Scientist: The target is the cupin domain of a protein from Pseudomonadota, annotated as an (S)-ureidoglycine aminohydrolase. Its sequence is: MTSSAPHLHQASSRTDLVDWGAQPDALEGTSHSTGRLVHKGPNNQPESGLWVCTPGRWRLAIPRDELCHFVAGRATYRSDVGEVIEVSAATVVMFPAGWAGECTVHETIRNIYMLA

The binder is a 125-residue nanobody, numbered sequentially along its chain, and it starts as: QVQLVESGGGSVQAGGSLRLSCAASGQLRSYGYFGWFRQAPGKEREGVAALDYYGGSTYYADSVKGRFTVSLDNAKNTVYLQMNSLKPEDTALYYCAAVKNPVRFALSKDFYDYWGQGTQVTVSA

Structure prediction before any mutation:
């Protein structure tokens, strides 16, 4: 008997998302997040899911390695050390643990992510 | 084994106050976030208030801002929800929740592992 394999159909387009609330640490506007978990281990380790976030700018610090596959929208990530990442559909970013800076969402983004 | 036990629920008239308590097994510092959630009949469980233990930040649903306050007492291993100016729409089964790692969205039930059994709050008009 094998372990189950959690999965999510139509991740690029589904609309039955859970309200995750306003994005914390807002700098400009108020981004609002919705999403749906694919898998959550004990204490969110790992955590994987679908995330949708509306326009706004906020501060973030990424506590664990996070793989993100953006499937819609546009955003700019700017690190505290000057790195700039422009994301849009088909962009993949691997944020290492400790990456910190700001995100500006220009058009509602949707990504599929995993925090290790 | 993590255990959370809520108490302090009851019946109160609109405008009244109640303080809920959540007794945690072990020390509070073993957890990253504590949350208070509520569920009215026929509705989904919703986040009401939360506290980031190490960061000190508190979070409140818009419907309770200015009326509810979350706090803790390390010596008693207890998290509190002070509920003032209660309204009939606050009637629900109230749950305490916790998780050891930081969470992205403090008022989303999706990110909490440990849950109490709930304490009923009933607010009459």
């Amino acid at each position: 008997m094998t372990s189950s394999a959690p999965h999510l159909h139509q991740a690029s387009s589904r609309t039955d998302l859970v309200d995750w609330g306003a994005q914390p640490d807002a700098l400009e506007g108020t981004s609002h997040s919705t999403g749906r978990l694919v898998h959550k281990g004990p204490n969110n380790q790992p955590e994987s899911g679908l995330w949708v976030c509306t326009p706004g700018r906020w501060r973030l610090a990424i506590p664990r390695d996070e793989l993100c596959h953006f499937v819609a929208g546009r955003a700019t990530y700017r690190s505290d050390v000057g790195e700039v990442i422009e994301v849009s559909a088909a962009t993949v970013v691997m944020f290492p643990a400790g990456w910190a800076g700001e995100c500006t969402v220009h058009e509602t983004i949707r990504n599929i992510y995993m925090l290790a | 084994q993590v255990q959370l036990v809520e108490s302090g629920g009851g019946s109160v008239q609109a405008g009244g106050s109640l303080r809920l308590s959540c007794a945690a097994s072990g020390q509070l510092r073993s957890y990253g976030y504590f949350g208070w959630f509520r569920q009215a009949p026929g509705k989904e469980r919703e986040g009401v208030a939360a506290l980031d233990y190490y960061g000190g930040s508190t979070y409140y649903a818009d419907s309770v801002k200015g009326r509810f306050t979350v706090s803790l007492d390390n010596a008693k291993n207890t998290v509190y929800l002070q509920m003032n100016s209660l309204k009939p729409e606050d009637t629900a089964l109230y749950y305490c929740a916790a998780v050891k790692n930081p969470v992205r969205f403090a008022l989303s039930k999706d990110f909490y592992d440990y849950w109490g059994q709930g304490t009923q709050v009933t607010v009459s008009a």

Where does it sit?

Colleague: Its CDR3 loop lies across strands bearing the target's W20, L37, K40, E47, W51 and E66, and against a target loop carrying N43, N44 and Q45. All the structures and outcomes here are computed predictions, and real binding may differ.

Scientist: Mutations are always in the nanobody, and each mutant is compared with the best design so far, the reference. Take F to N at position 105 in CDR3, where the ring rests against the target's W20, Q23, S33 and W51. Is the mutant predicted to bind more tightly?

Colleague: No, far less tightly. The model finds no reliable placement for it. A small polar amide is probably a poor substitute for a ring that meets two tryptophans.

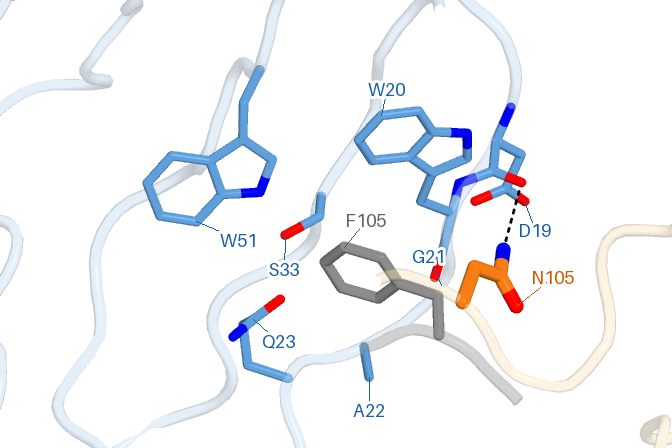
F to N at position 105 near the target's W20, Q23, S33 and W51, with the old side chain gray, the new one orange and target residues blue. These views use one predicted model apiece and draw its polar contacts as dashes; the description keeps to bonds found in a majority of the models.

Scientist: R104 in CDR3 forms a salt bridge with the target's E66. Would R to E at position 104 improve our predicted hit?

Colleague: No, it is a large setback, and the model cannot settle on a complex. Reversing the charge removes the salt bridge and would likely set two carboxylates against each other.

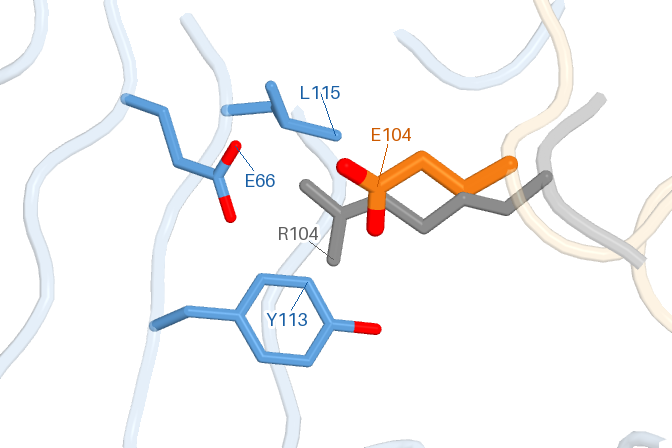
R to E at position 104, with the target's E66, Y113 and L115.

Scientist: F111, also in CDR3, lies against the target's W20, L37, N44 and E47, and its backbone hydrogen-bonds to N44. True or false: F to N at position 111 weakens predicted binding.

Colleague: True, it becomes weaker. The asparagine keeps the L37 contact and makes a backbone hydrogen bond to K40, but no longer reaches W20. Elsewhere the loop gains backbone bonds to N44 and E47 while losing contacts with N43. Those new bonds apparently cannot make up for the missing ring.

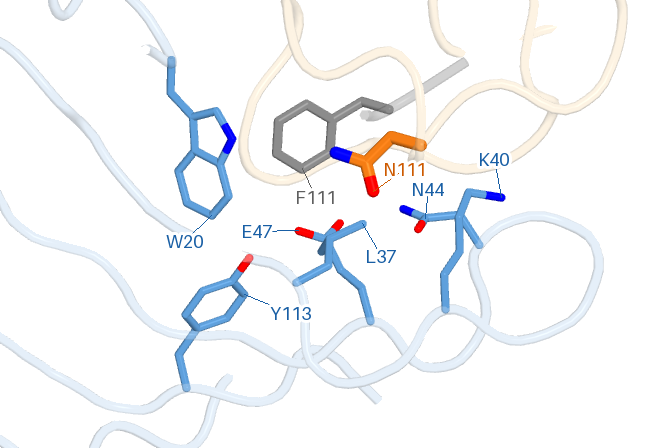
F to N at position 111, with the target's W20, L37, K40, N44 and E47.

Scientist: Back to F105 and its contacts with the target's W20, Q23, S33 and W51. How would you characterise F to D at position 105?

Colleague: Very unfavourable: predicted binding suffers badly, and no dependable arrangement emerges. Aspartate gives up the ring as asparagine does, and its charge is probably costly to bury beside tryptophans.

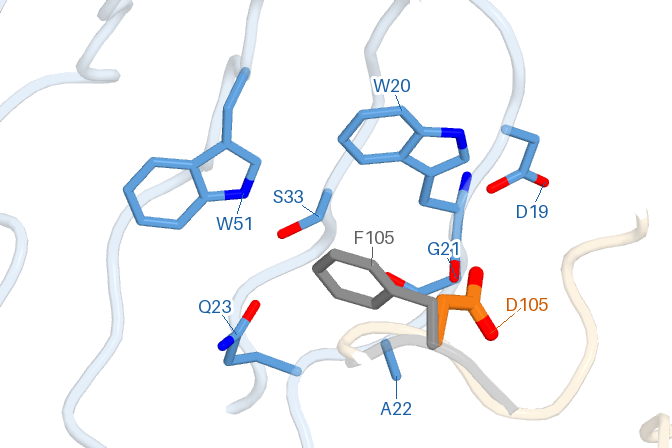
F to D at position 105, laid onto the reference's pose, with the target's W20, Q23, S33 and W51.

Scientist: K100 in CDR3 touches the target's N43 and hydrogen-bonds to it through the backbone. With K to N at position 100, is modelled binding tighter?

Colleague: No, it is about as tight. The asparagine still touches N43, though the hydrogen bond is gone. Neither that bond nor the positive charge seems to matter much, and we keep lysine.

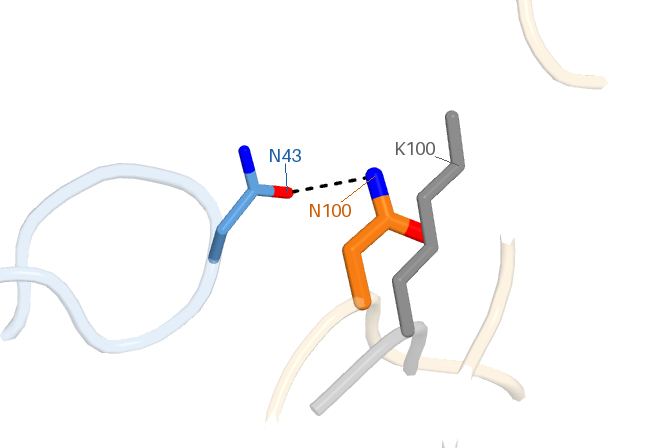
K to N at position 100, with the target's N43.

Scientist: D110 in CDR3 hydrogen-bonds to the target's W20. Would swapping in D to E at position 110 give a better predicted binder?

Colleague: Yes, an improvement. Glutamate keeps the hydrogen bond and also nestles against W20 and L37, although the binder's S108 loses touch with W20. The extra methylene likely adds nonpolar contact while letting the carboxylate keep its partner. This mutant becomes the reference.

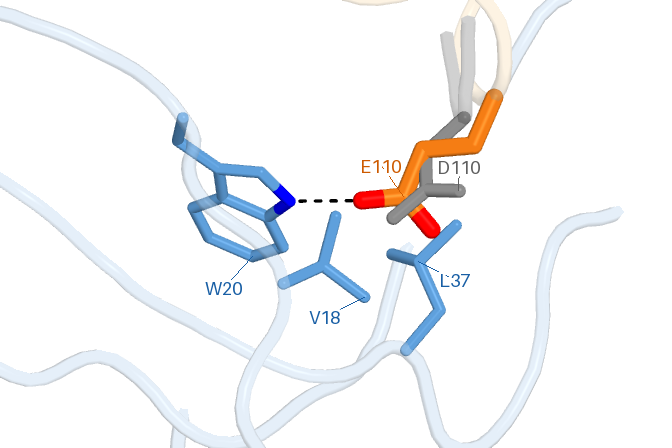
D to E at position 110, with the target's V18, W20 and L37.

Scientist: In this reference, F111 contacts the target's W20, L37 and E47, with a backbone bond to N44. True or false: F to Y at position 111 makes a weaker binder in the model.

Colleague: True, far weaker, with no trustworthy position on the target. There are no new contacts to read, but the added hydroxyl may lack room or a hydrogen-bonding partner.

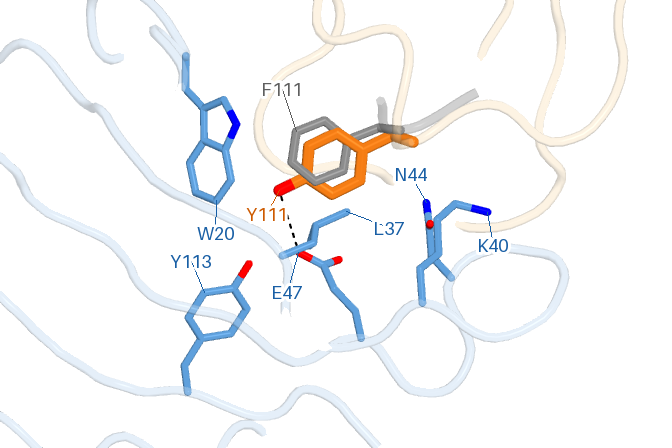
F to Y at position 111, with the target's W20, L37, N44 and E47.

Scientist: R104 still pairs with the target's E66. What is the expected effect of R to N at position 104?

Colleague: Strongly unfavourable, and the placement is again uncertain. Asparagine is neutral, so repulsion cannot be the whole story at this position. Both replacements point to a need for arginine's reach and positive charge.

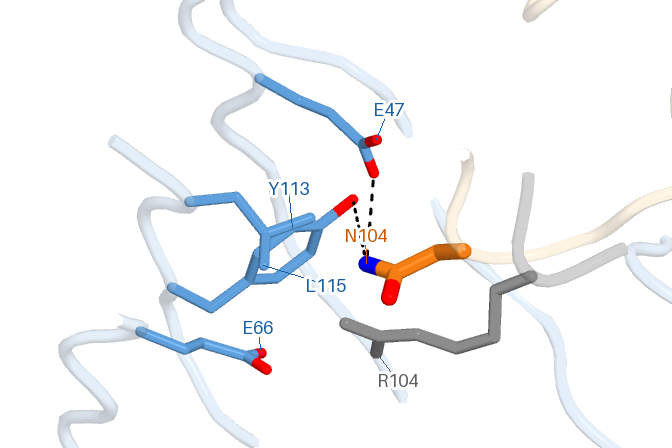
R to N at position 104, with the target's E47, E66, Y113 and L115.

Scientist: Now F to L at position 111, replacing the ring that meets the target's W20, L37 and E47. Is this mutant predicted to hold on more tightly?

Colleague: No, much less tightly, and the model offers no convincing complex. Being hydrophobic is apparently not enough. Taken with asparagine and tyrosine, this suggests a space suited to phenylalanine's flat, unsubstituted ring, though the contacts do not explain why asparagine loses least.

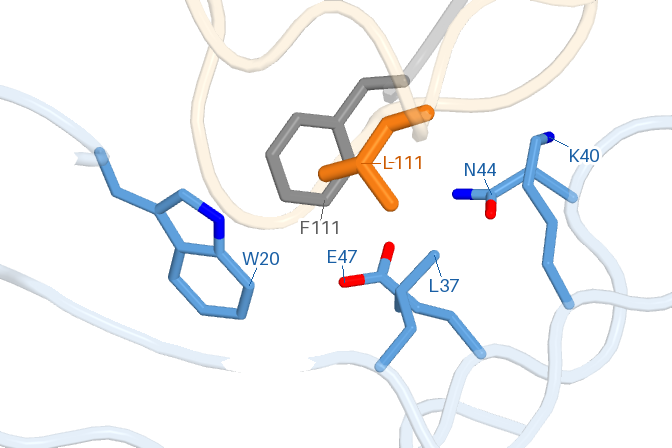
F to L at position 111, with the target's W20, L37, N44 and E47.

Scientist: V103 in CDR3 only grazes the target's N44. Would V to T at position 103 be a predicted step up from the reference?

Colleague: Yes, an improvement. Threonine hydrogen-bonds to the target's E47. The binder's V99 and N101 gain contacts with N44, some contacts with N43 are lost, and Y59 in CDR2 reaches the target's P24. Threonine has nearly valine's shape, so the likely benefit is a hydroxyl in place of a methyl near an acidic group. The reference now carries T103 and E110.

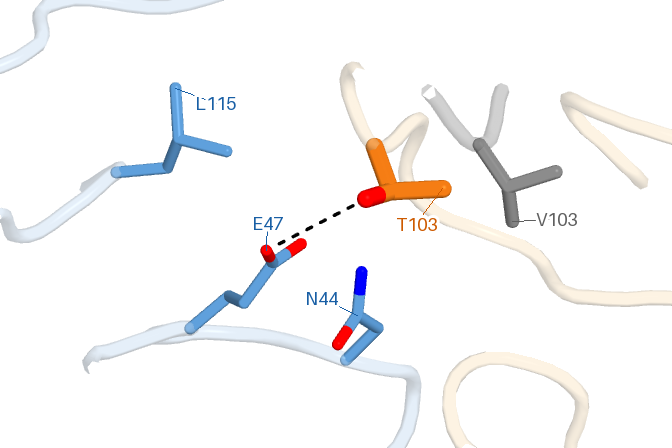
V to T at position 103, with the target's N44, E47 and L115.

Scientist: N101 in CDR3 hydrogen-bonds to the target's Q45 and the backbone of N43, uses its own backbone to bond to N43 and N44, and lies against N44, Q45 and R64. True or false: N to V at position 101 lowers predicted affinity.

Colleague: True, it drops. Valine touches N43, Q45 and R64 and keeps the backbone bond to N44, but the hydrogen bonds to N43 and Q45 disappear. It seems to fill the space without supplying the polar groups this target loop offers to pair with.

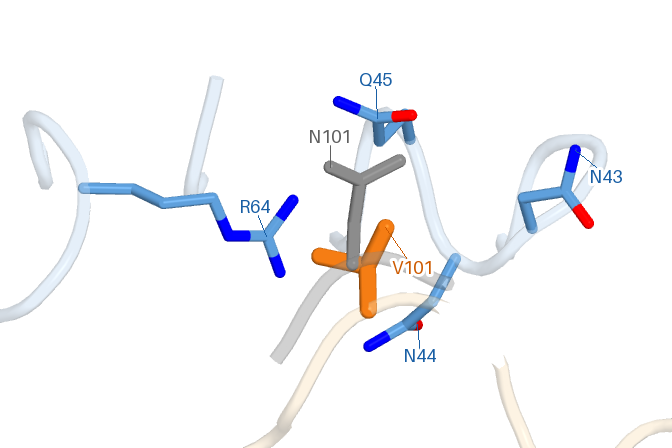
N to V at position 101, with the target's N43, N44, Q45 and R64.

Scientist: And how would you describe N to G at position 101, starting from the same contacts with the target's N43, N44, Q45 and R64?

Colleague: Unfavourable: modelled binding suffers. Glycine just brushes N43. The binder's P102 loses its backbone bond to R64 and T103 its bond to E47, though backbone bonds to N44 form elsewhere. The asparagine amide probably both grips the target and steadies its neighbours.

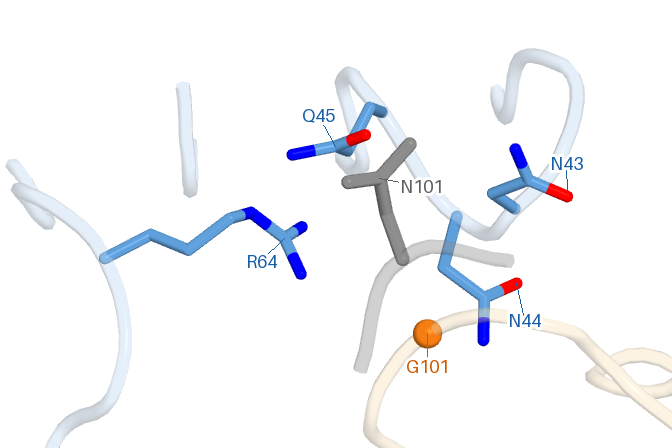
N to G at position 101, with the target's N43, N44, Q45 and R64.

Scientist: F105 now sits against the target's W20, S33, W51 and Y113. Does V at position 105, in place of F, give tighter predicted binding?

Colleague: No, far looser. Valine reaches only W20, and the surrounding contacts shift, costing the binder's T103 its bond to E47. It is nonpolar but apparently too short to span the patch, so size and shape seem to count here too.

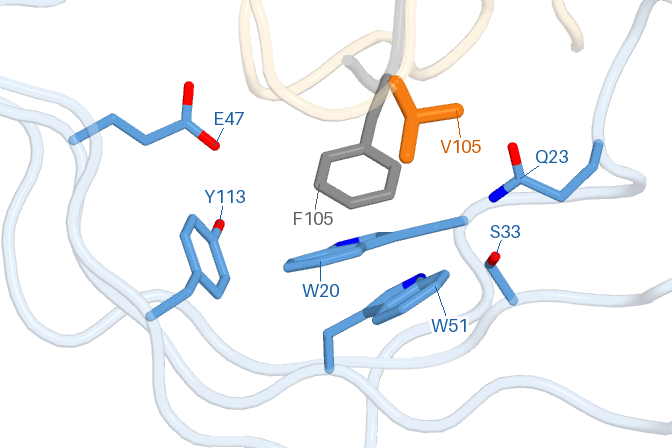
F to V at position 105, with the target's W20, S33, W51 and Y113.

Scientist: Y114, at the end of CDR3, makes only glancing contact with the target's N43 in this reference. Would Y to W at position 114 improve our hit in the model?

Colleague: No, it is a major setback. Tryptophan also just skims N43, and the binder's N101 loses some contact with Q45. Such small changes do not explain so large a drop.

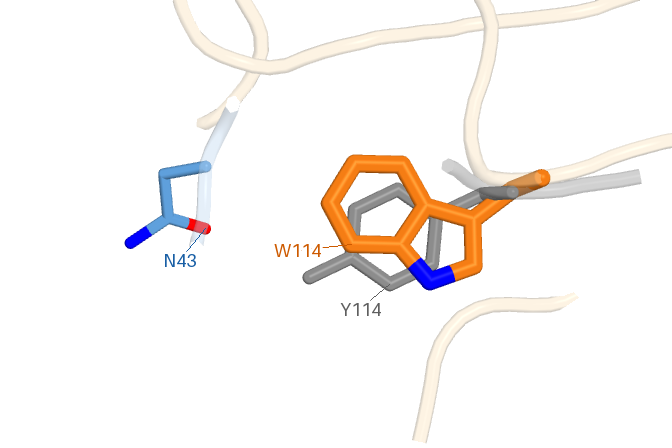
Y to W at position 114, with the target's N43.

Scientist: S108 in CDR3 is back in contact with the target's W20 in the current reference. True or false: S to Y at position 108 is expected to weaken binding.

Colleague: True, it weakens it. Tyrosine still touches W20 but finds no further partner. The binder's D113 gains a hydrogen bond to the backbone of N43, while R104 loses contact with W51. The bulky ring may nudge the loop out of its preferred position.

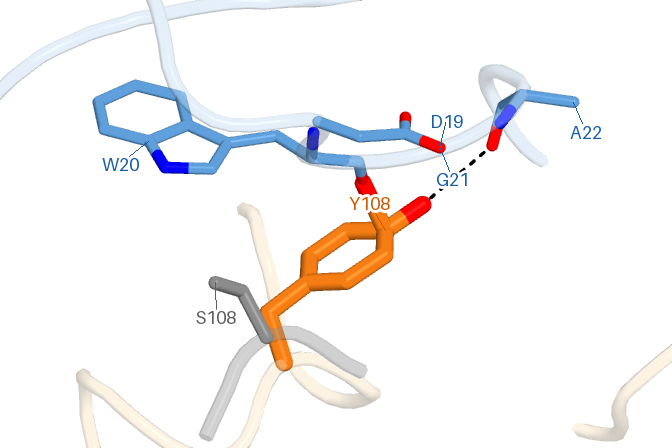
S to Y at position 108, with the target's D19, W20, G21 and A22.

Scientist: Consider F to N at position 105 again, now with T103 and E110 present and the ring against the target's W20, S33, W51 and Y113. What is the predicted effect?

Colleague: Very unfavourable, and once more the model cannot place the nanobody with any certainty. The gains elsewhere in the loop do not appear to make this ring dispensable.

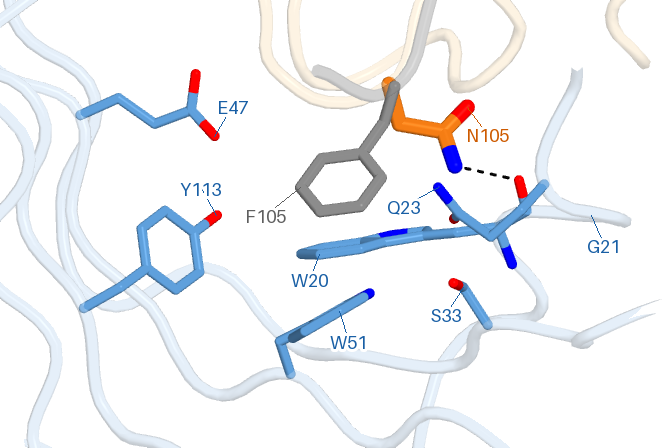
F to N at position 105, with the target's W20, S33, W51 and Y113.

Scientist: Take S to D at position 108, where serine leans on the target's W20. Is the mutant computed to bind more tightly?

Colleague: No, far less tightly. Aspartate still touches W20, so the contacts alone do not account for it. A charge may be unwelcome against the tryptophan, particularly with the target's D19 and the binder's E110 nearby.

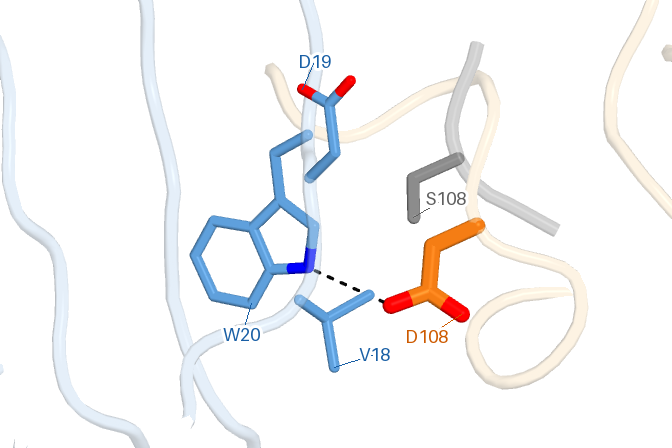
S to D at position 108, with the target's V18, D19 and W20.

Scientist: What about S to A at position 108, at that same contact with the target's W20? Would the swap improve predicted binding?

Colleague: Yes, an improvement. Alanine keeps the W20 contact, and the binder's E110 gains contact with that ring as well. Given tyrosine and aspartate, the position seems to prefer something small and nonpolar. This mutant becomes the reference.

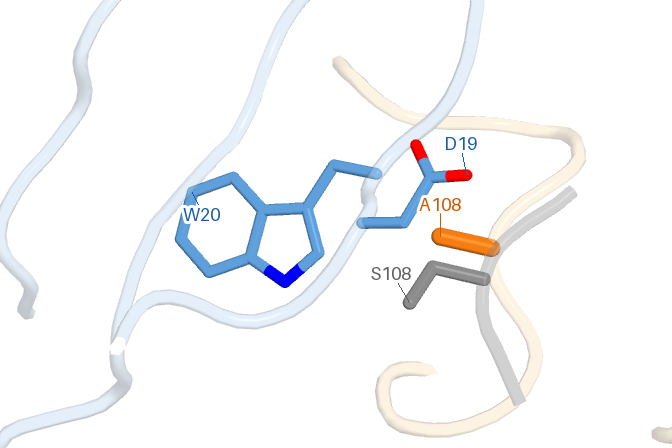
S to A at position 108, with the target's D19 and W20.

Scientist: Which design is best overall?

Colleague: The one combining V to T at position 103, S to A at position 108 and D to E at position 110. It is predicted to bind far better than the starting design, with a confidently modelled interface. Its sequence is: QVQLVESGGGSVQAGGSLRLSCAASGQLRSYGYFGWFRQAPGKEREGVAALDYYGGSTYYADSVKGRFTVSLDNAKNTVYLQMNSLKPEDTALYYCAAVKNPTRFALAKEFYDYWGQGTQVTVSA

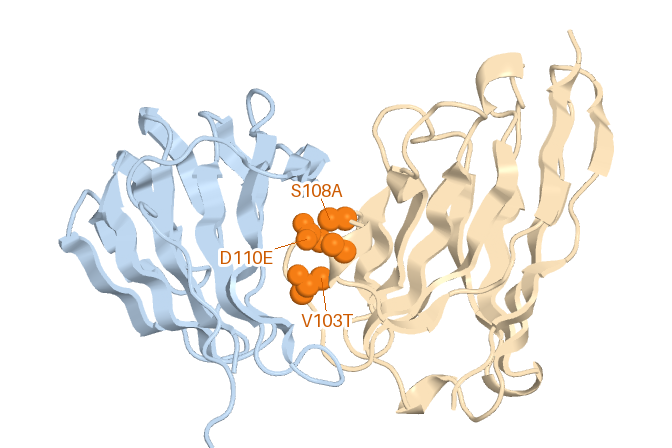
The whole final complex, with the target pale blue, the binder pale orange and the side chains that differ from the start as orange spheres.

Scientist: So what does this target want from a binder?

Colleague: The predictions favour a CDR3 that surrounds the target's W20. That means phenylalanine at binder position 105, reaching across to W51, and another at 111, against L37. They are joined by a small nonpolar residue at 108 and a glutamate at 110, long enough both to hydrogen-bond to W20 and to lie against it.

The polar contacts need matching partners: arginine at 104 for the target's E66, threonine's hydroxyl at 103 for E47, and asparagine at 101 for the loop from N43 to Q45. The binder's D113 also pairs with the target's K40, though no mutant tests it, and position 100 tolerates asparagine as well as lysine.

The predictions argue against shrinking either phenylalanine or making it polar, even by one hydroxyl at 111. They also disfavour losing the positive charge at 104 or the amide at 101, putting bulk or negative charge at 108, and enlarging the tyrosine at 114 to tryptophan.